Reshaping a minibinder against ApaG

The binder covers a stretch of exposed beta strands and neighbouring loops on ApaG, a protein from Alphaproteobacteria. Small threonine, serine and glycine residues leave the backbone of one strand accessible, with hydrophobic side chains nearby and charged ones around the margins. The binder is a 73-residue miniprotein that meets this surface largely with its own strands. Every structure and every effect on binding here is a computational prediction, not an experimental measurement.

Target sequence: MYRQTTHGIEVTARPEFLEDESAPEKSRWFWAYTIIIANHSERTVQLESRFWRITNAAGKVEEISGPGVIGEQPILTPGDSFQYTSGCPLDTESGTMFGHYIMRLADGNSLVVKIPPFSLDLPSKKRTLN

Starting binder sequence: MKGLTVQIRGGKEIRALLFFAPDPDDPDGRYHFFHLYYYVDDDGVKIEKLYNDTTNSIVENKDFKKKLKKKIL

Here is the predicted structure of the unmutated complex.
Amino acid sequence: MYRQTTHGIEVTARPEFLEDESAPEKSRWFWAYTIIIANHSERTVQLESRFWRITNAAGKVEEISGPGVIGEQPILTPGDSFQYTSGCPLDTESGTMFGHYIMRLADGNSLVVKIPPFSLDLPSKKRTLN
Amino acid sequence: MKGLTVQIRGGKEIRALLFFAPDPDDPDGRYHFFHLYYYVDDDGVKIEKLYNDTTNSIVENKDFKKKLKKKIL
């Protein structure tokens, strides 16, 4: 389980390999990842921007930043949660992702909320024999 | 295709289909990651929004939306 809490904001990451979308013979491996953000703090936050660092199995690094997630900048009041799914293409059969969100407070200050590092892996074949 | 998110907005059940596909507006035909938000009523599939996650933009290409709509049915 990939989960980390920063400033009372809990981030959970759930990667899934998209076998039907992938083409390993063309060096295309695709993952979806679902992010769940839960506000356990007493403060209202707005997800303003994201940052990702993605490393493939050859050690190649890509960094992505931008406003919001999936075209949204959700506002989370105390006790709220928000879930979204996005995709990550790799040109290797495995890799890692981590990053952070910038959360805007009502007073104009910001919080850096960490995204737990998680692995993008191929599913194990042993589980299919039973 | 992964149709995995279920949302209720304004009394409609909005579904999401997440997938990689060649982007018709990419001159190299590269694969982009798309979010197709849609619902189903008595008249069939209705597209709420098609989002290109790779370009961080709303898709306006009507022919592409039409082709995707047919694949859902």

At the outset, binder L18, F20 and F33 lie along target residues T85 to P89, with F20 also reaching target L18 and F30 (both chains have a leucine at position 18). Binder Y31 rests against target R28 and F30, while binder H35 and Y51 meet target I70. All changes are made in the binder, and each variant is compared with its parent sequence, the best design up to that point.

The first variant combines F33V and H35N in the third strand, and it scores far above the starting design. Binder F33 lay against target S86 and G87, whereas the smaller valine touches G87 and P89. The asparagine keeps the histidine's hydrogen bond to the backbone of target T85 but gives up target I70. Binder L18 also shifts from target T85 to A32, S86 and G87. Smaller side chains may let the binder settle closer to this flat strand, although neither change can be credited separately. Both are carried forward.

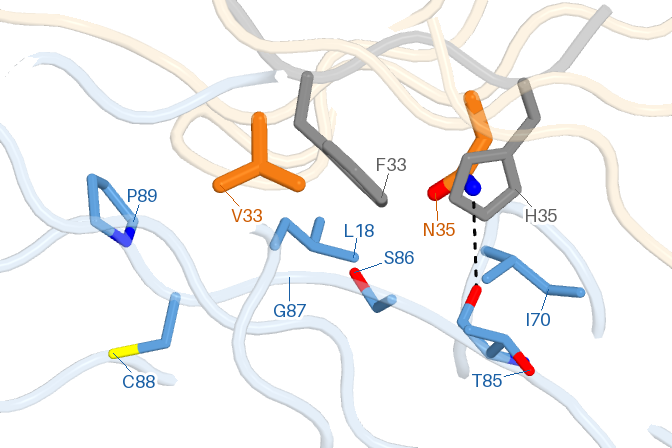
F33V and H35N beside target L18, I70 and T85 to P89, with old side chains in gray, new ones in orange and target residues in blue. These views use one predicted model apiece and draw its polar contacts as dashes; a bond that most other predictions lack is treated as absent in the text.

F20Y, in the second strand, is predicted to strengthen binding. The tyrosine keeps the ring contacts with target F30 and P89, lets go of target L18 and G87, and forms a hydrogen bond from its own backbone to target E21. Binder L18 and V33 now reach target F30 as binder Y31 leaves it, and links to target E62 and R50 are lost. Since the new bond does not use the added hydroxyl, the benefit may come from a small adjustment in how the binder sits. Y20 joins the parent sequence.

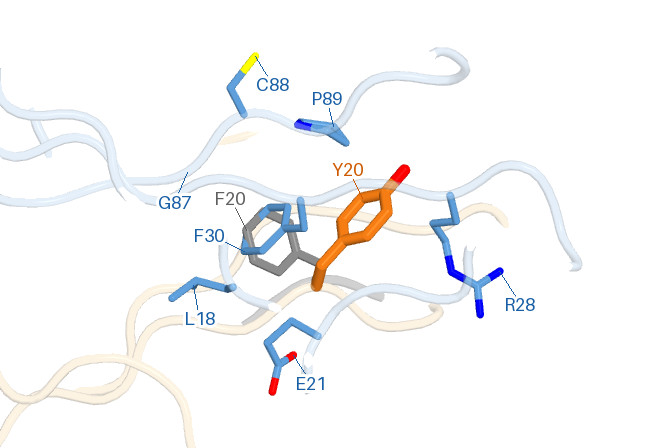
F20Y among target L18, E21, R28, F30 and P89.

With T5P, in the binder's opening loop, the predicted effect is negative. Neither residue has a lasting contact with ApaG. Elsewhere, binder Y20 loses its bond to target E21 and binder L18 leaves target G87, while contacts form with target T85. Proline restricts the backbone, so it may reshape the loop and disturb the interface indirectly. T5 stays.

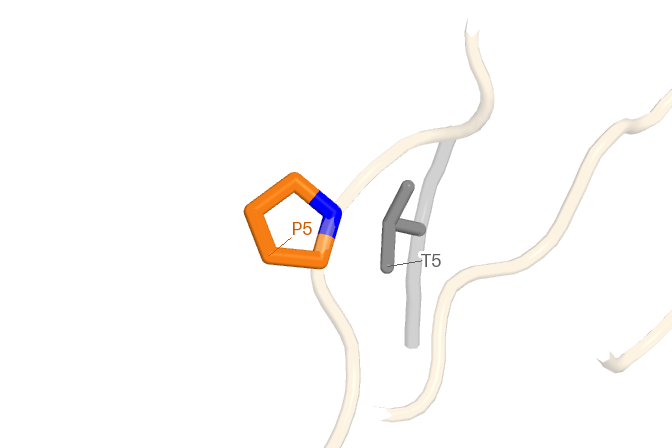
T5P, with no target residue near enough to be drawn.

Pairing Y31P in the third strand with D53E in a loop gives a large predicted loss. Binder Y31 both leans on target R28 and hydrogen bonds to it, and proline does neither. The longer glutamate at binder position 53 trades a salt bridge with target R50 for hydrogen bonds to target S86 and the G87 backbone. Several other hydrogen bonds appear or vanish, but the new ones evidently do not make up for what is lost. Neither change is kept.

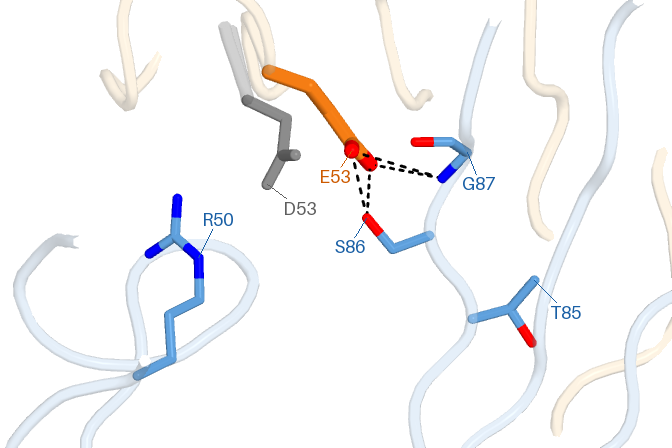
D53E with target R50, T85, S86 and G87.

Y31P on its own scores far below the parent sequence. The contacts with target R28 disappear again, this time with no other contact altered. Proline also lacks the backbone NH used in strand pairing, so it may strain the binder's sheet as well as removing a useful side chain. This change is enough for a large loss, which leaves the separate effect of D53E unknown.

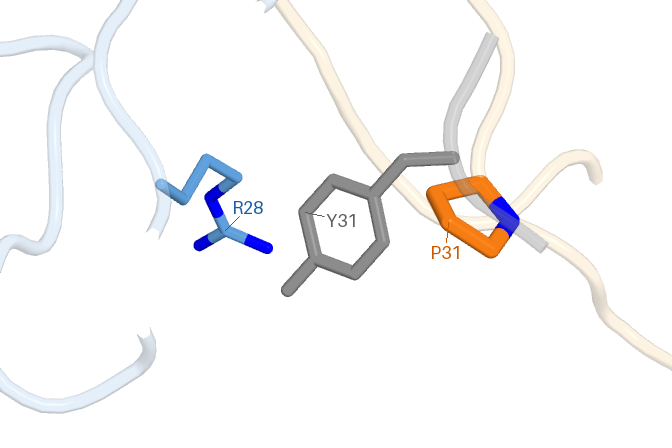
Y31P next to target R28.

M1R, at the binder's amino terminus, makes the design less likely to bind, by the model. The methionine has no persistent partner in this parent sequence, and the arginine only grazes target D20. The contacts do not explain the loss, and M1 is retained.

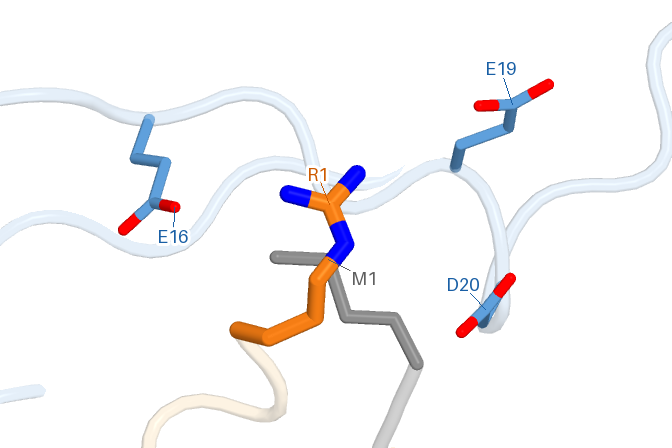
M1R near target E16, E19 and D20, with the old binder superimposed on the new pose.

L18M and Y20I, both in the second strand, are predicted to weaken binding greatly. The methionine still covers target A32, S86 and G87 but misses F30. The isoleucine touches target F30 but loses P89 and the backbone bond to E21. Binder V33 also parts from target F30, and binder N35 from target S86. Both replacements are hydrophobic, which suggests that this patch needs a particular shape as well as a nonpolar surface.

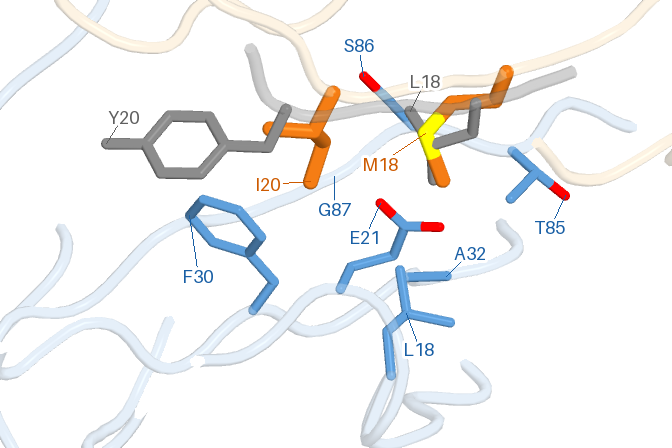
L18M and Y20I facing target L18, E21, F30, A32 and T85 to G87.

A variant with Y20F and, in the fourth strand, Y51V scores far below the parent sequence. Phenylalanine recovers its original broad contacts with target L18, F30 and G87 to P89, but the bond to target E21 goes, and binder L18 and V33 lose target F30. The valine reaches target I70 but, unlike the tyrosine, not G71. Undoing the earlier gain at position 20 probably accounts for part of the loss, with the share of Y51V unresolved. One residue can touch more of the target while the design as a whole fares worse.

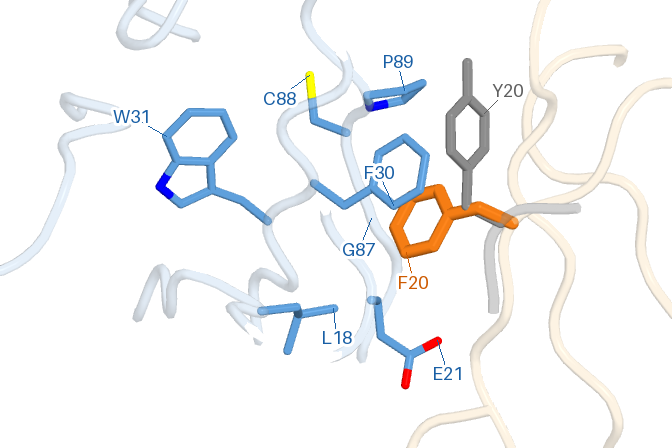
Y20F with target L18, E21, F30, W31 and G87 to P89.

Y37I in the third strand and N56D in the fifth leave predicted binding about the same. Isoleucine takes over the tyrosine's contact with target I70. The aspartate turns a hydrogen bond with target R50 into a salt bridge, while losing contact with target P67. Other contacts are exchanged around target E21, A32, T85 and S86, and the gains and losses may simply balance. The parent sequence stays as it is.

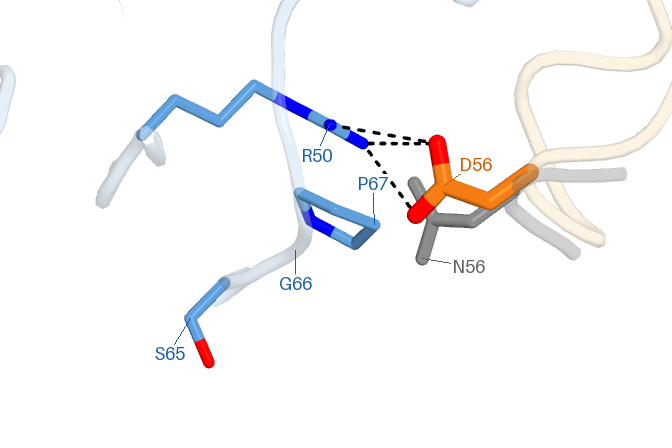
N56D beside target R50, S65, G66 and P67.

Combined with the adjacent change S57T, N56D scores about level with the parent sequence. Neither serine nor threonine at binder position 57 holds on to the target. Binder D56 again pairs with target R50, but binder D53 loses its own salt bridge to that arginine, and binder N35 loses its bond to target S86. One charge pair appears to replace another, and the variant is set aside.

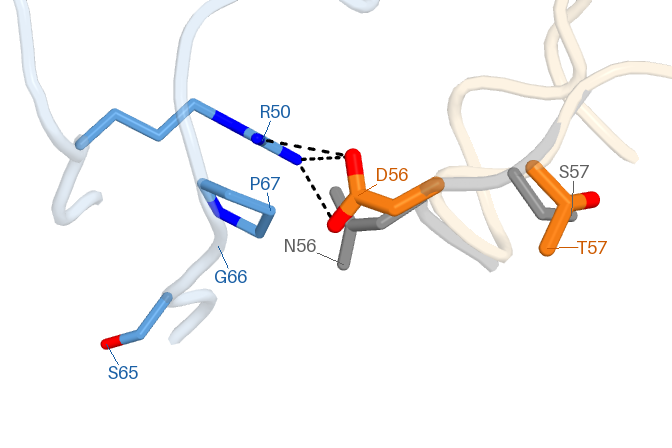
N56D and S57T with target R50 and S65 to P67.

For L18I with Y20Q, the predicted effect is strongly negative. Isoleucine, which branches closer to the backbone than leucine, keeps target F30 and S86 but exchanges A32 and G87 for T85. Glutamine retains only target F30 from the tyrosine's partners. The links to target R28 and R50 also break, suggesting that a poorer fit in the centre can spread to the edges.

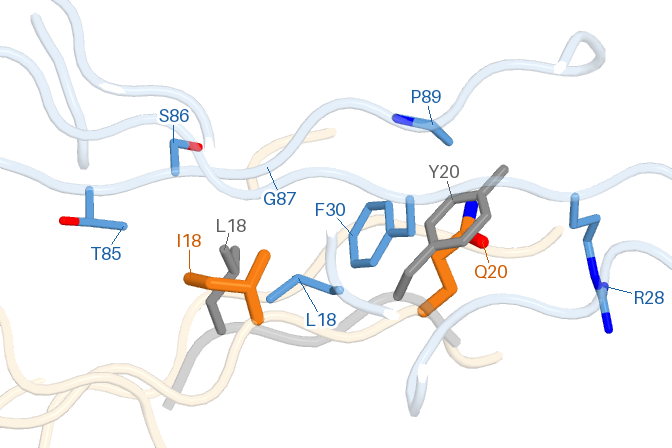
L18I and Y20Q among target L18, R28, F30, T85 to G87 and P89.

R9I in the first strand, together with L18R, brings a large predicted loss. The model cannot place this binder reliably, so there are no new contacts to interpret. In the parent sequence, binder R9 forms a salt bridge with target E72, and binder L18 sits against target F30, A32, S86 and G87. Forcing a long, charged side chain into that uncharged patch is a plausible cause, though it is not tested alone.

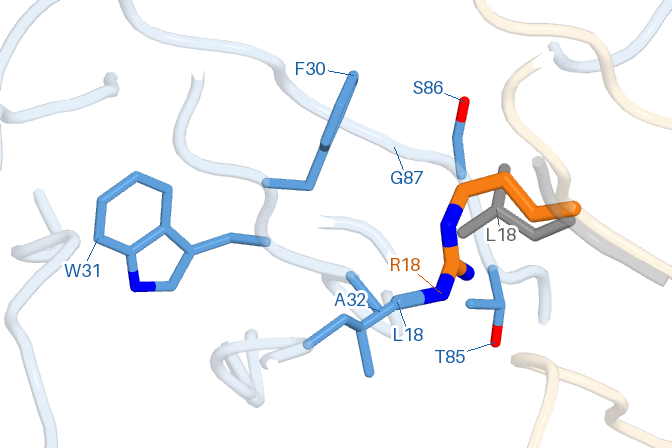
L18R with target L18, F30, W31, A32 and T85 to G87.

The variant carrying L18H and Y51D is far less likely to bind, by the model. Its position on ApaG is again uncertain. Both changes put polar groups where the parent sequence uses nonpolar packing, one at target F30 and A32 and the other at target I70 and G71. Either or both could be responsible.

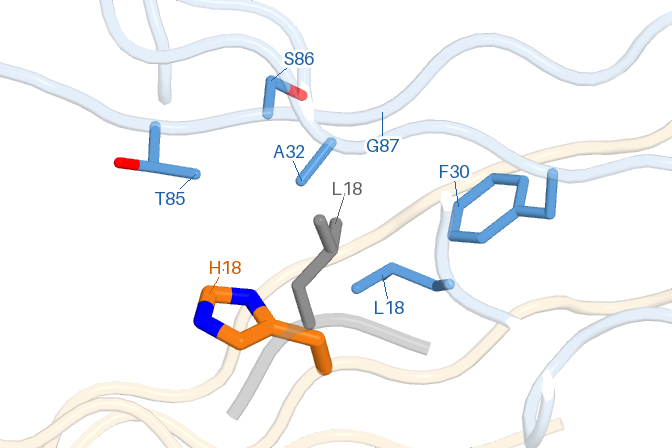
L18H near target L18, F30, A32 and T85 to G87, with the variant superimposed on the earlier design's pose.

K2H and V33R together score far below the parent sequence. Binder position 2, in the opening loop, has no stable contact before or after. Binder V33 fits against target F30, G87 and P89, whereas arginine keeps only P89, and the hydrogen bonds to target E21 and R28 are lost too. Taken with the earlier replacement of phenylalanine, this suggests that position 33 suits a compact side chain.

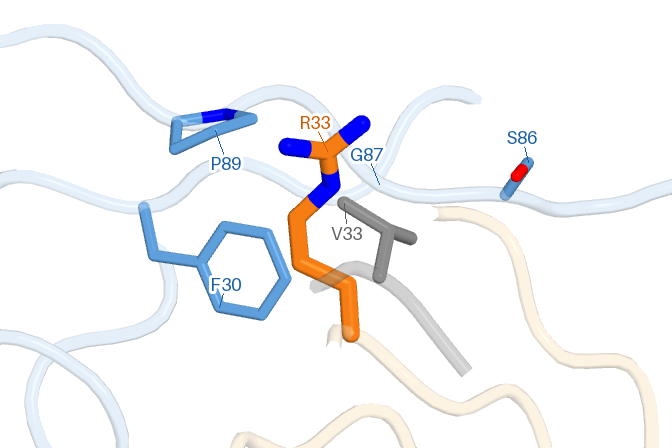
V33R against target F30, S86, G87 and P89.

L18S with D53H is predicted to weaken binding sharply. The serine still touches target F30 and hydrogen bonds to the backbone of target S86 and G87, but it no longer reaches A32. The histidine gives up the salt bridge with target R50 for a hydrogen bond to target S86. Polar groups must shed water to bond across an interface, so these new bonds may be poor repayment for the lost packing and charge pair.

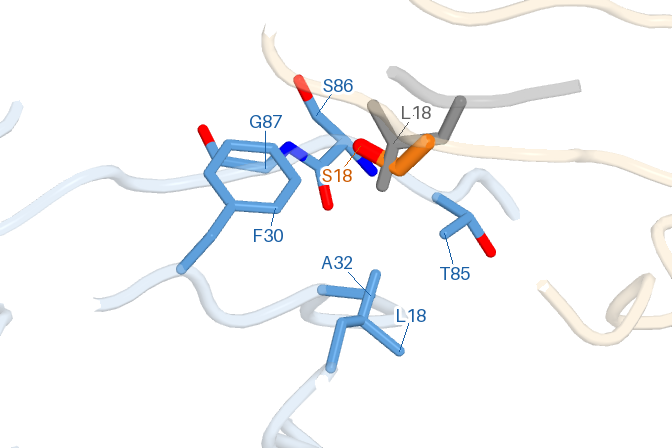
L18S beside target L18, F30, A32 and T85 to G87.

V6S in the opening loop and R9K in the first strand yield a predicted gain. Binder position 6 has no settled contact as either residue, and the lysine drops the arginine's salt bridge with target E72 without finding another partner. These contacts do not account for the improvement, though they show that the design can do without that particular bridge. Both changes enter the parent sequence.

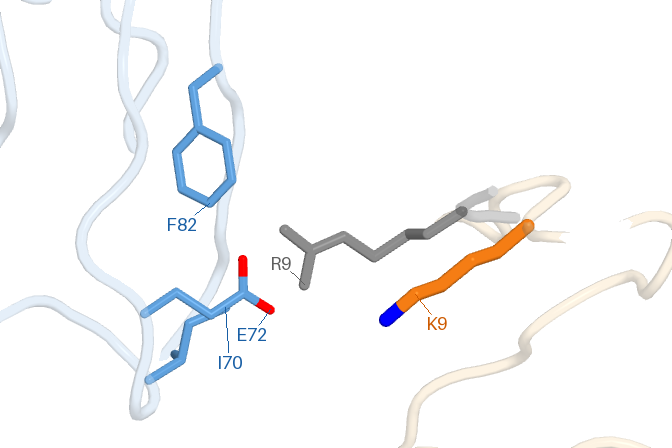
R9K near target I70, E72 and F82.

Made on this new parent sequence, Y31P with N56D scores below it. Proline once more abandons target R28, while aspartate converts the hydrogen bond with target R50 into a salt bridge. The opening loop also changes partners: binder T5 and S6 gain hydrogen bonds along target Q83 and T85, as binder M1 and K2 release target E21, E16 and L18. Given the earlier variants, proline is the likelier cause of the loss. Neither change is kept.

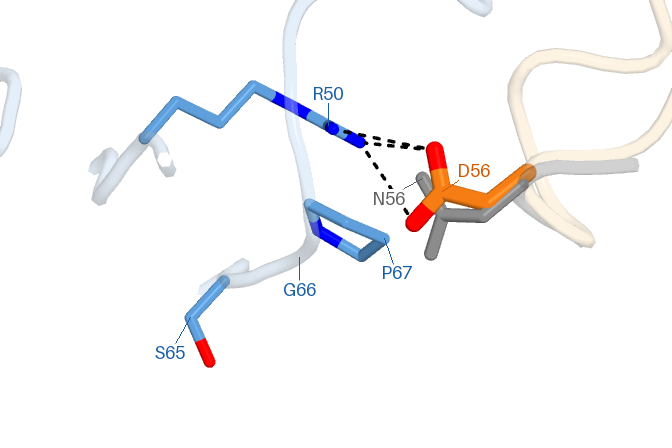
N56D facing target R50 and S65 to P67.

The best design overall carries V6S, R9K, F20Y, F33V and H35N. It scores far above the starting binder, and its interface is predicted with confidence.

Final binder sequence: MKGLTSQIKGGKEIRALLFYAPDPDDPDGRYHVFNLYYYVDDDGVKIEKLYNDTTNSIVENKDFKKKLKKKIL

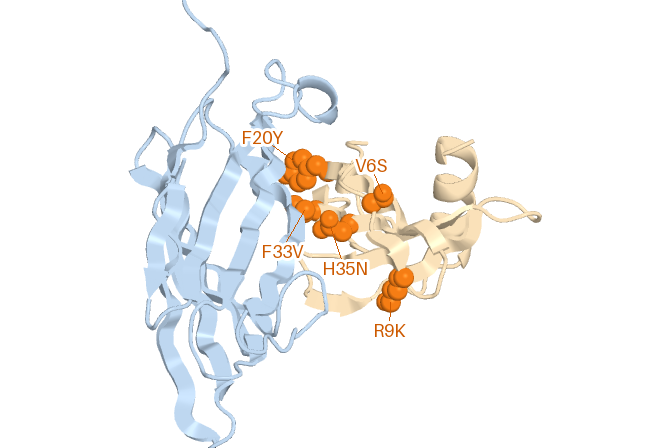
The whole final complex, with ApaG in pale blue, the binder in pale orange and the side chains that differ from the start as orange spheres.

Against this face of ApaG, the predictions favor a closely fitted core around target F30, A32 and S86 to P89. On the binder, that means leucine at 18, tyrosine at 20, a compact hydrophobic residue such as valine at 33, and a small hydrogen-bonding residue such as asparagine at 35. Only the preference at 20 rests on a single change. The others are inferred from pairs, although every variant that replaces binder L18 gives a large predicted loss.

Around that core, the predictions favor binder Y31 against target R28, and they are consistent with keeping a broad ring at binder position 51 over target I70 and G71 and an aspartate at binder position 53 near target R50. A second acidic partner for that arginine shows no clear benefit. The predictions argue against proline at binder positions 5 and 31, arginine at 1, polar or differently shaped residues at 18, loss of the tyrosine at 20, and bulky or charged side chains at 33.